Scientist: The target is an ABM domain-containing protein from Lactobacillaceae, possibly just one domain of it: MTQSTQSLTVVVRLQTTTDHLTAATKVLADLIKPTRANPDCDEFRVLQDTNNQLQFTLIEQWHSIDAVKKHGASDYMQTFMAQKTLLFPVSNSEIVTEYQPQ

The starting design is an 89-residue minibinder: GVNIEELTPEELAEILKNTPLGGKNAEIIIAAGKVVVKNKKKFSKETRELAKQRLKDFAALGEVPQFEMPKETAEKLKKLAKELEEAEQ

In silico complex, binder last:
Amino acid sequence: MTQSTQSLTVVVRLQTTTDHLTAATKVLADLIKPTRANPDCDEFRVLQDTNNQLQFTLIEQWHSIDAVKKHGASDYMQTFMAQKTLLFPVSNSEIVTEYQPQ
Amino acid sequence: GVNIEELTPEELAEILKNTPLGGKNAEIIIAAGKVVVKNKKKFSKETRELAKQRLKDFAALGEVPQFEMPKETAEKLKKLAKELEEAEQ
């Protein structure tokens, strides 16, 4: 059971288009409050690239894989996912590990 | 280059322990899990539990659409985890 409660960090990279920027920023903004209200979410940040306003990076910290599954199944995430391919034609999500210097 | 079926039990346990979560590493965990399932008595209880847990963790990634794990890969992970769970009952 200890491995199923392993925390994880997710980095999401999303790119919108000029025509969709306004809608894209609205759907990202709509994620912030409900995601942060999840008690199993330790961090949820939406970052916009300083030199490319079409590029966003999400920094997410979750208590467990199960927390990410619950988040992904929520109404607010399903609303986002329904629009994601149209609004963000380039996207990826990666699990990363915080660097631990030796 | 390392053939996972030729690893000692200790070396396989290190792969199970240290392979990072992520869809691209799922095949490594599947290969290690298959060796454990095929050779259960060769491995300690601790290693068999680790294999089961790692398979479950990677299978759970397959249930999260944003990580886009291939369906057949997720099914292999679930099947192997179930085989180890049933062996321990």
């Amino acid at each position: 059971m200890t491995q199923s409660t392993q925390s994880l960090t997710v980095v999401v990279r999303l790119q919108t288009t000029t025509d969709h920027l306004t809608a894209a920023t609205k759907v990202l903004a709509d994620l912030i409050k409900p995601t942060r209200a999840n008690p199993d979410c330790d961090e949820f940040r939406v970052l916009q690239d300083t030199n490319n306003q079409l590029q966003f990076t999400l920094i997410e910290q979750w208590h467990s894989i199960d927390a990410v599954k619950k988040h992904g199944a929520s109404d607010y995430m399903q609303t986002f996912m329904a629009q994601k391919t149209l609004l963000f034609p380039v996207s990826n999500s990666e699990i990363v590990t915080e660097y631990q210097p030796q | 280059g390392v053939n996972i079926e030729e690893l000692t039990p200790e070396e396989l346990a290190e792969i199970l322990k240290n392979t990072p979560l992520g869809g691209k590493n799922a095949e490594i965990i599947i290969a290690a899990g298959k060796v454990v399932v095929k050779n259960k008595k060769k491995f300690s209880k601790e290693t068999r539990e680790l294999a089961k847990q790692r398979l479950k963790d990677f299978a759970a990634l397959g249930e999260v659409p944003q990580f886009e794990m291939p369906k057949e890969t997720a099914e292999k992970l679930k099947k192997l985890a179930k085989e180890l769970e049933e062996a321990e009952q």

Where do they meet?

Colleague: Where the target's helical residues Ile65, Val68 and Lys69 lie alongside its strand residues Val10, Ser93 and Ile95. The binder covers this patch with Leu21, its third helix and the loop after that helix, which holds Phe67. None of these binders has been made or tested, so every structure and outcome is a prediction.

Scientist: Each round mutates the parent, the best binder so far. What does Asp57Asn/Phe67Ile do?

Colleague: It scores below the parent. Binder Asp57 in helix 3 originally rests against target Ile65, while Phe67 spans target Val10, Val68, Ser93 and Ile95. The variant has no reliable placement. Isoleucine may be too small to replace the ring, but the two mutations can't be separated.

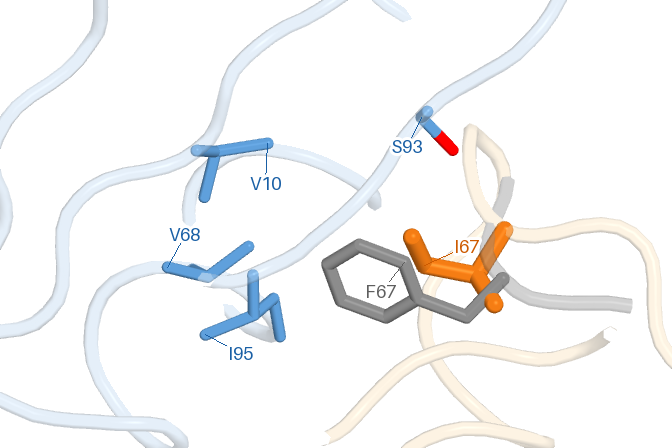
Phe67Ile near target Val10, Val68, Ser93 and Ile95, with the old side chain gray, the new one orange and target residues blue. Each close-up shows one of several predicted models, with close polar atoms joined by dashes; the description keeps to bonds found in a majority of the models.

Scientist: And Leu61Ile/Gln66Pro/Phe67Leu?

Colleague: The calculation disfavors it. In the parent, Leu61 of helix 3 meets target Ile95, and loop residue Gln66 meets target Ser93. Again the model can't settle on a complex. Losing the ring or stiffening the loop with proline could each contribute.

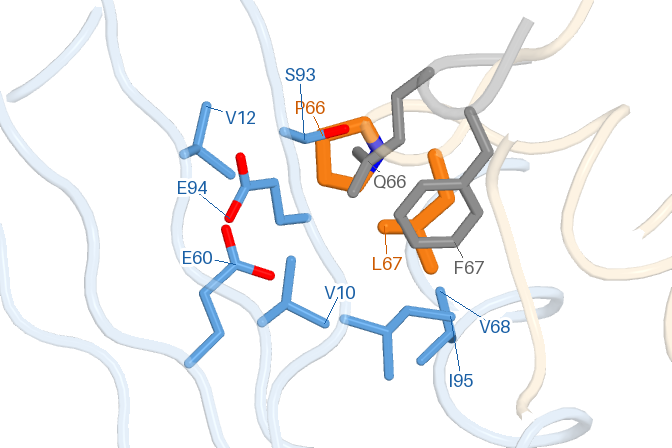
Phe67Leu and Gln66Pro beside target Val10, Val68, Ser93 and Ile95.

Scientist: How about Asp57His/Leu61Phe/Gln66Leu?

Colleague: Less likely to bind, by the model. These positions had touched target Ile65, Ile95 and Ser93 respectively, and now the docking is uncertain even with Phe67 intact. Two new rings might crowd the face of helix 3, though that is only a guess.

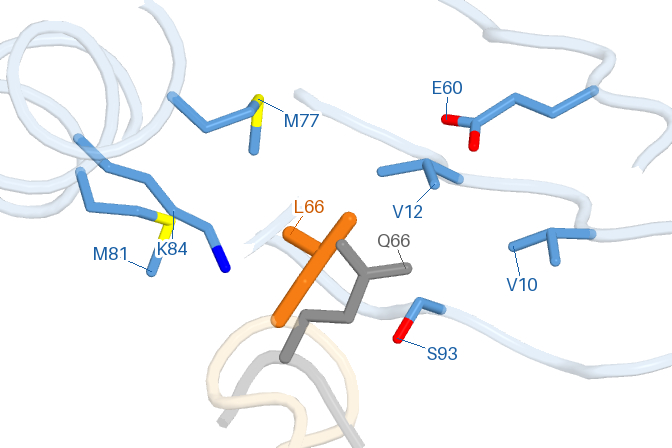
Gln66Leu with target Met77, Met81, Lys84 and Ser93.

Scientist: What happens with Ala60Thr?

Colleague: It scores above the parent and is carried forward. Alanine, on helix 3, reaches only target Ile65, whereas threonine also reaches target Lys69. Its slightly larger, branched side chain probably fills space between the isoleucine and the lysine's hydrocarbon stem.

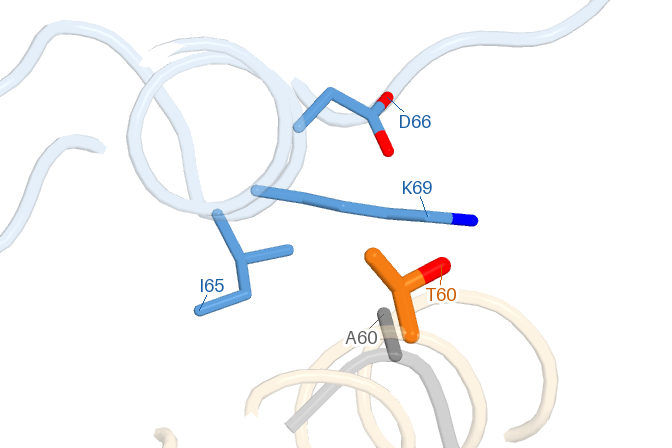
Ala60Thr next to target Ile65, Asp66 and Lys69.

Scientist: Then Arg54Met/Leu61Ile?

Colleague: That scores level with the parent, which stays. Binder Arg54 in helix 3 only grazes target Gln6, and methionine finds no lasting partner. Isoleucine at 61 meets target Ile65 and Ile95 just as leucine does in this parent, so the hydrophobic contact is preserved.

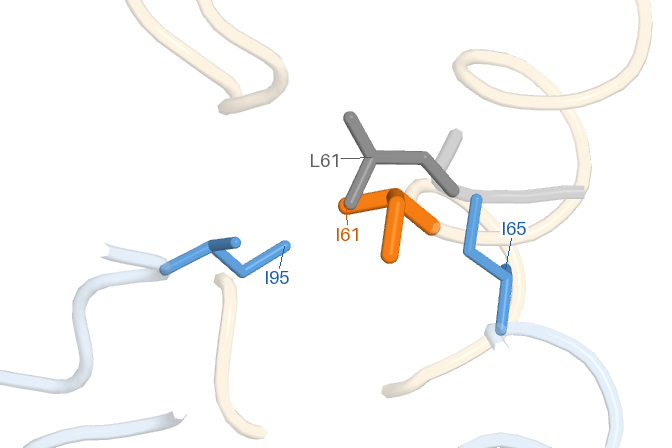
Leu61Ile with target Ile65 and Ile95.

Scientist: What of Gln53His/Leu61Val/Val64Ile?

Colleague: The calculation favors it, making it the new parent. In the binder's loop, Ile64 touches target Ile65, Val68 and Lys69, where valine reached only Lys69. Val61 draws back to a faint contact with target Ile95, and His53 loses glutamine's marginal one with target Gln3.

The binder also shifts: its Pro20 meets target Glu94, and its Leu21 backbone and Lys24 hydrogen-bond to the backbones of target Ile95 and Ser91, respectively. A few contacts with target Ile65 and Lys69 lapse. Ile64's wider reach is a plausible cause, but no mutation is isolated.

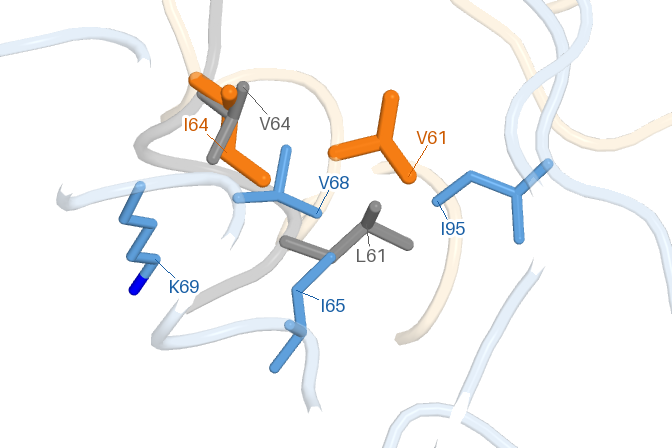
Val64Ile and Leu61Val among target Ile65, Val68, Lys69 and Ile95.

Scientist: How does Leu21Thr fare?

Colleague: About as likely to bind as the parent, by the model, so it isn't kept. This loop position gives up leucine's packing against target Met1 and Ile95 but retains the backbone hydrogen bond to Ile95. That bond, and a new one from binder Gln66 to target Ser93, may make up the difference.

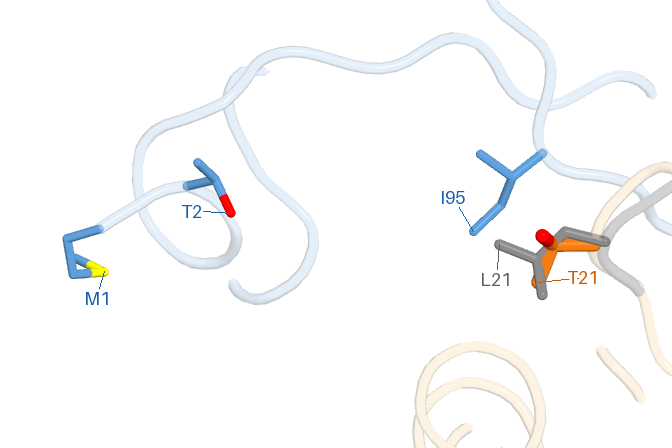
Leu21Thr near target Met1, Thr2 and Ile95.

Scientist: And Leu21Tyr?

Colleague: It scores below the parent. Tyrosine lies against target Gln6 and Ile95, but the backbone bond to Ile95 disappears as the binder moves. Binder Pro20 and Lys24 also let go of target Glu94 and Ser91. Despite some gains along helix 3, the ring seems too bulky for this spot.

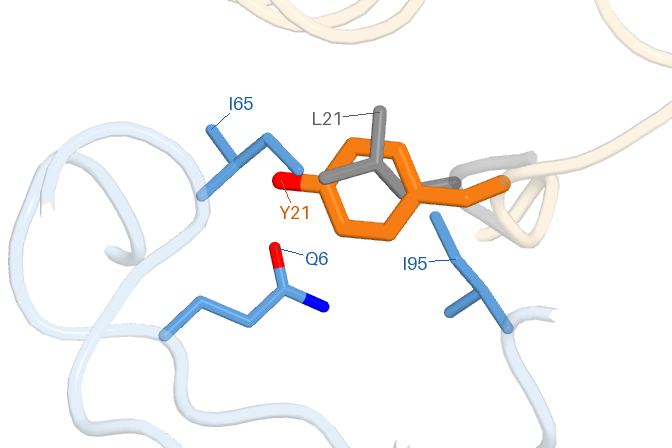
Leu21Tyr with target Gln6, Ile65 and Ile95, the old binder overlaid on the new pose.

Scientist: What does Glu63Gln give?

Colleague: The calculation rates it much the same, and the parent stays. Binder Glu63, on helix 3, forms a salt bridge with target Lys69; glutamine hydrogen-bonds to that lysine and leans against it. The pose shifts, trading strand contacts for ones with target Ile65 and Gln6. A neutral polar partner apparently suffices.

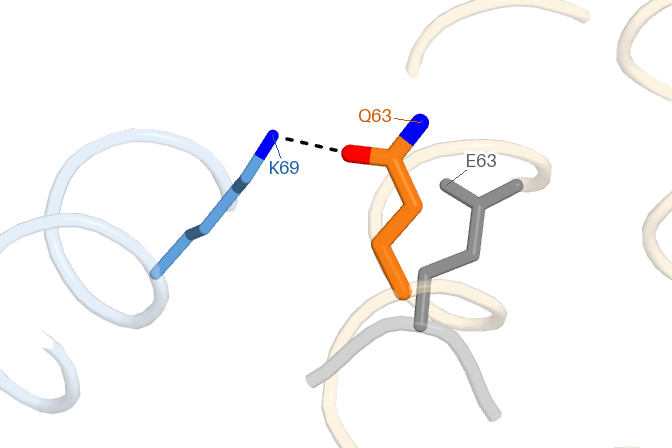
Glu63Gln beside target Lys69.

Scientist: And Gly22Ser/Asp57Asn?

Colleague: This pair is disfavored by the calculation. The binder's loop glycine skims target Ser93 and Glu94, and serine presses against Glu94. Asn57 loses aspartate's faint contacts with target Met1 and Thr2. Such small changes don't explain the drop, although the loop may need glycine's flexibility.

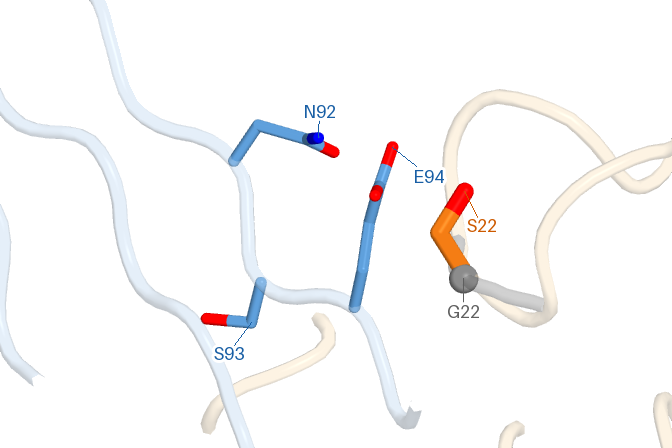
Gly22Ser alongside target Asn92, Ser93 and Glu94.

Scientist: What about Glu68Phe?

Colleague: By the model, it's less likely to bind. The binder's loop glutamate touches target Met81 and forms a salt bridge with target Lys84. Phenylalanine touches both but can't pair with the charge, a likely cost. Binder Pro20 and Lys24 lose their strand contacts too.

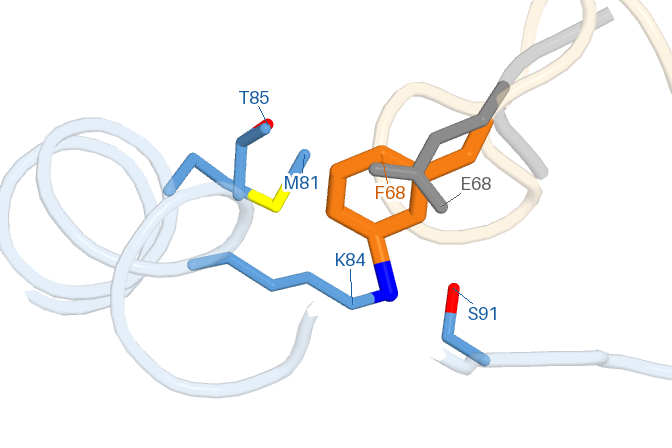
Glu68Phe near target Met81 and Lys84.

Scientist: How does Asp57Asn/Phe67Met compare?

Colleague: It scores below the parent. Methionine keeps target Ser93 and Ile95 but misses Val10 and Glu94, which the ring reached, and Asn57 again has no stable partner. A flexible chain probably covers the strands less well than a flat ring, though Asn57 may share the blame.

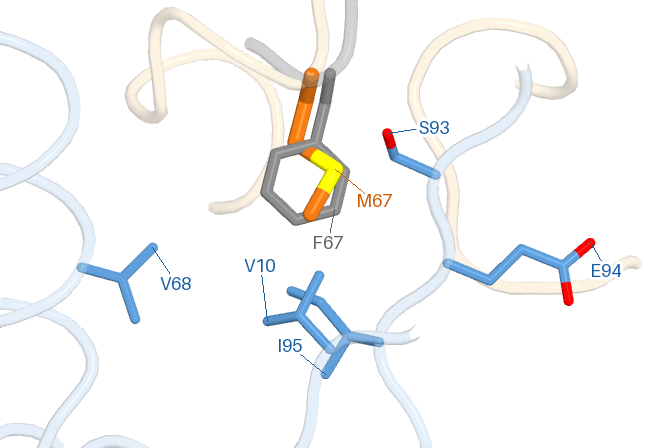
Phe67Met with target Val10, Val68, Ser93, Glu94 and Ile95.

Scientist: And Glu63Phe/Pro65Ile/Glu68Tyr?

Colleague: The calculation strongly disfavors it. Both glutamates that paired with target Lys69 and Lys84 are gone, as is the binder's loop proline, which brushed target Met81. No trustworthy complex emerges. Removing two salt bridges while loosening the loop could explain that.

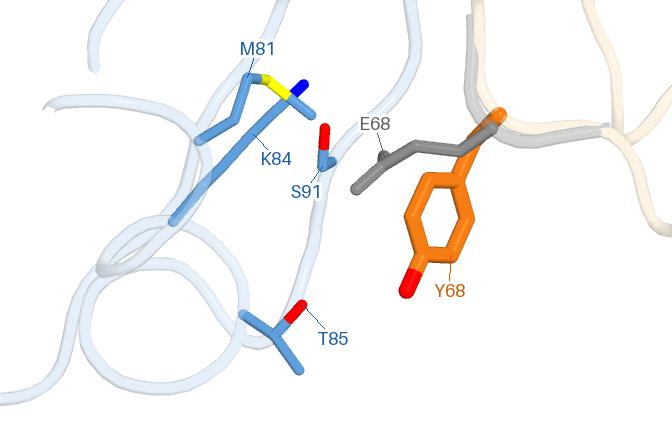
Glu68Tyr near target Met81 and Lys84, with the variant overlaid on the earlier pose.

Scientist: What comes of Leu21Lys?

Colleague: A score below the parent's. Lysine keeps the backbone bond and side-chain contact with target Ile95 but loses target Met1. Threonine lost Met1 without penalty, so the trouble may be a charge beside a hydrophobic residue. Binder Lys24 also loses its bond to target Ser91.

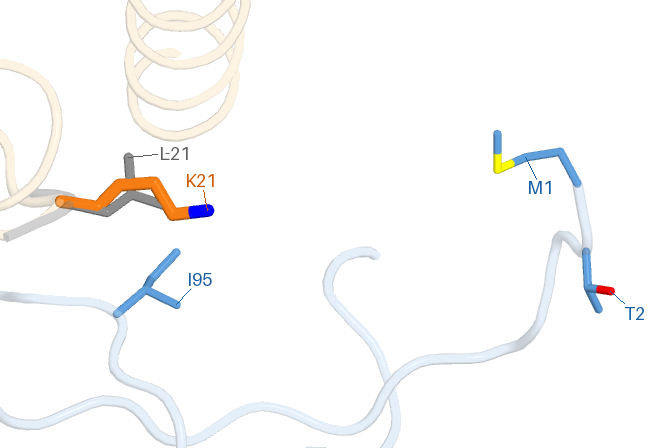
Leu21Lys near target Met1, Thr2 and Ile95.

Scientist: And Gln66Trp?

Colleague: More likely to bind, by the model, and it becomes the parent. Binder Gln66 made hydrogen bonds with target Val68 and Lys84. Tryptophan instead spreads across target Val68, His71, Gly72, Met77, Met81 and Ser93. The binder shifts, bringing helix 3 closer to target Ile65 and Lys69 while its Pro20, Leu21 and Lys24 give up their strand links from earlier. Burying the broad ring among those methionines seems to outweigh the lost bonds.

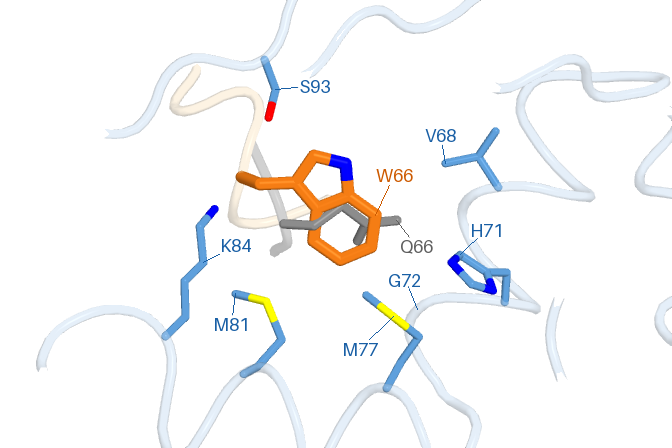
Gln66Trp among target Val68, His71, Gly72, Met77, Met81 and Ser93.

Scientist: How about Lys24Asp/Arg54Ser?

Colleague: It is favored by the calculation and carried forward. Neither position, in binder helices 2 and 3, holds a steady target contact before or after. The binder's Leu21 backbone gains a hydrogen bond to target Gln6, but the contacts give no clear explanation. Removing two positive charges may help indirectly.

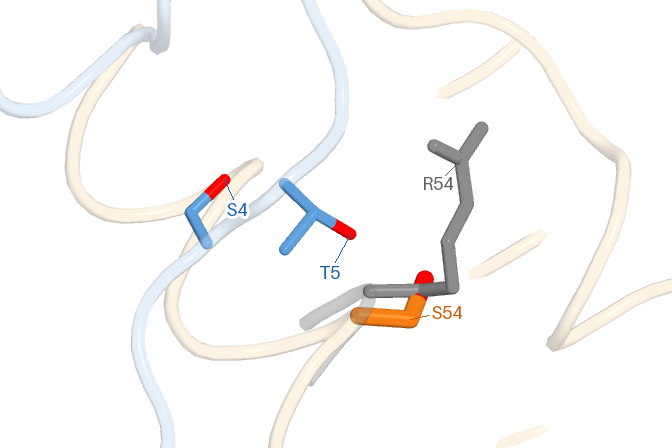
Arg54Ser near target Ser4 and Thr5.

Scientist: What does Glu63Phe do alone?

Colleague: It scores below the parent. The salt bridge with target Lys69 is lost, and the ring finds nothing to hold. Since glutamine was tolerated, the position seems to need a side chain that can accept a hydrogen bond from the lysine.

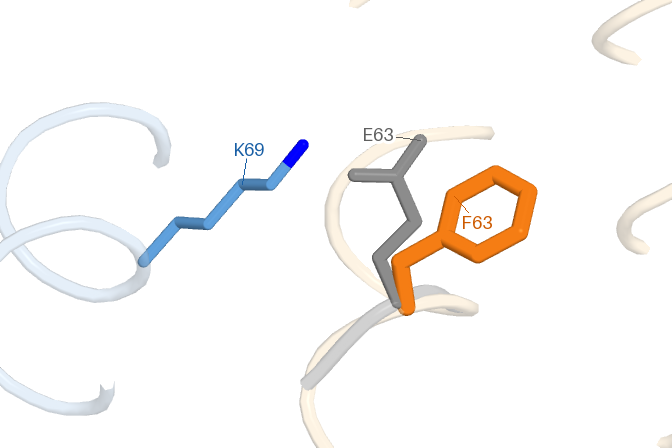
Glu63Phe beside target Lys69.

Scientist: And Ile64Met?

Colleague: The calculation disfavors it. Methionine touches the same target Ile65, Val68 and Lys69, but nearby binder Trp66 loses target Val68 and Met77. The compact, branched isoleucine may hold the loop in a shape that seats the tryptophan.

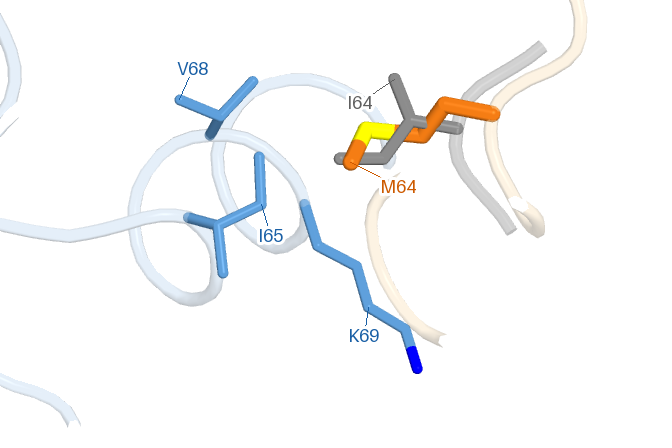
Ile64Met against target Ile65, Val68 and Lys69.

Scientist: What about Leu21Arg?

Colleague: Far less likely to bind, by the model. Leucine nestles among target Gln6, Ile65 and Ile95, while arginine keeps only Ile95, adding a backbone bond there. The binder moves, and its Asp57 and Thr60 leave target Ile65 and Lys69. Regaining the salt bridge from binder Glu68 to target Lys84 doesn't compensate. As with lysine, a long, charged side chain appears ill suited here.

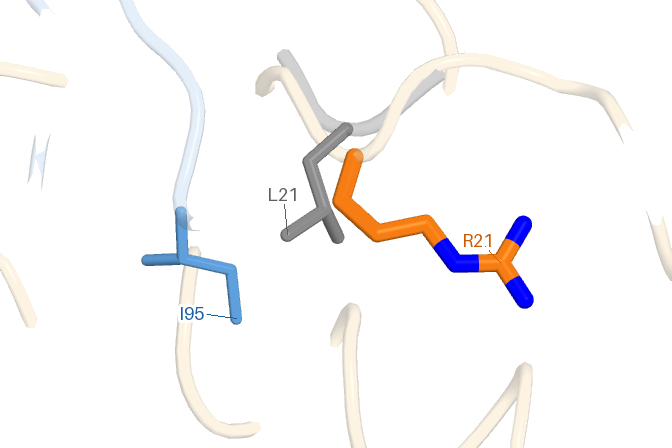
Leu21Arg beside target Ile95, the old binder overlaid on the new pose.

Scientist: Which design comes out best overall?

Colleague: The one carrying Lys24Asp/Gln53His/Arg54Ser/Ala60Thr/Leu61Val/Val64Ile/Gln66Trp. It scores far above the start, with a confidently predicted interface: GVNIEELTPEELAEILKNTPLGGDNAEIIIAAGKVVVKNKKKFSKETRELAKHSLKDFATVGEIPWFEMPKETAEKLKKLAKELEEAEQ

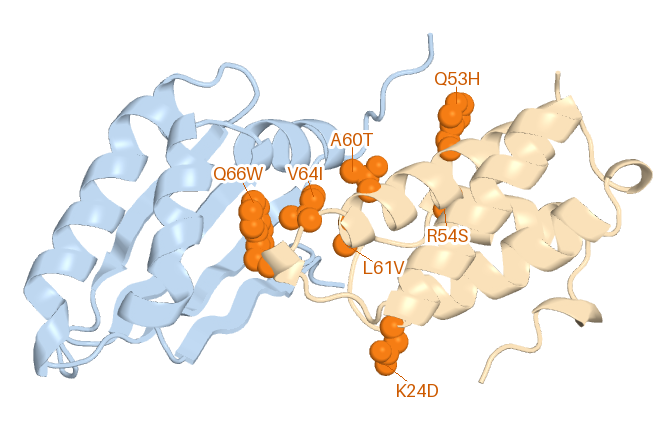
The final complex, with the target pale blue, the binder pale orange and side chains that differ from the start as orange spheres.

Scientist: So what does this target want from a binder?

Colleague: The predictions favor a hydrophobic center with two aromatic rings: binder Trp66 against target Gly72, Met77 and Met81, and binder Phe67 across target Val10, Val68, Ser93 and Ile95. Around them they favor branched side chains, with Thr60 and Ile64 against target Ile65 and Lys69, and Val61 and Leu21 against target Ile65 and Ile95. At the edge, binder position 63 should offer target Lys69 a polar partner, either glutamate or glutamine.

They argue against tyrosine or a positive charge at binder position 21, methionine at 64, and phenylalanine in place of the glutamates at 63 and 68. Every variant replacing the binder's Phe67 or Asp57 also scores lower, though always with other mutations present, so keeping those two is a more tentative lesson.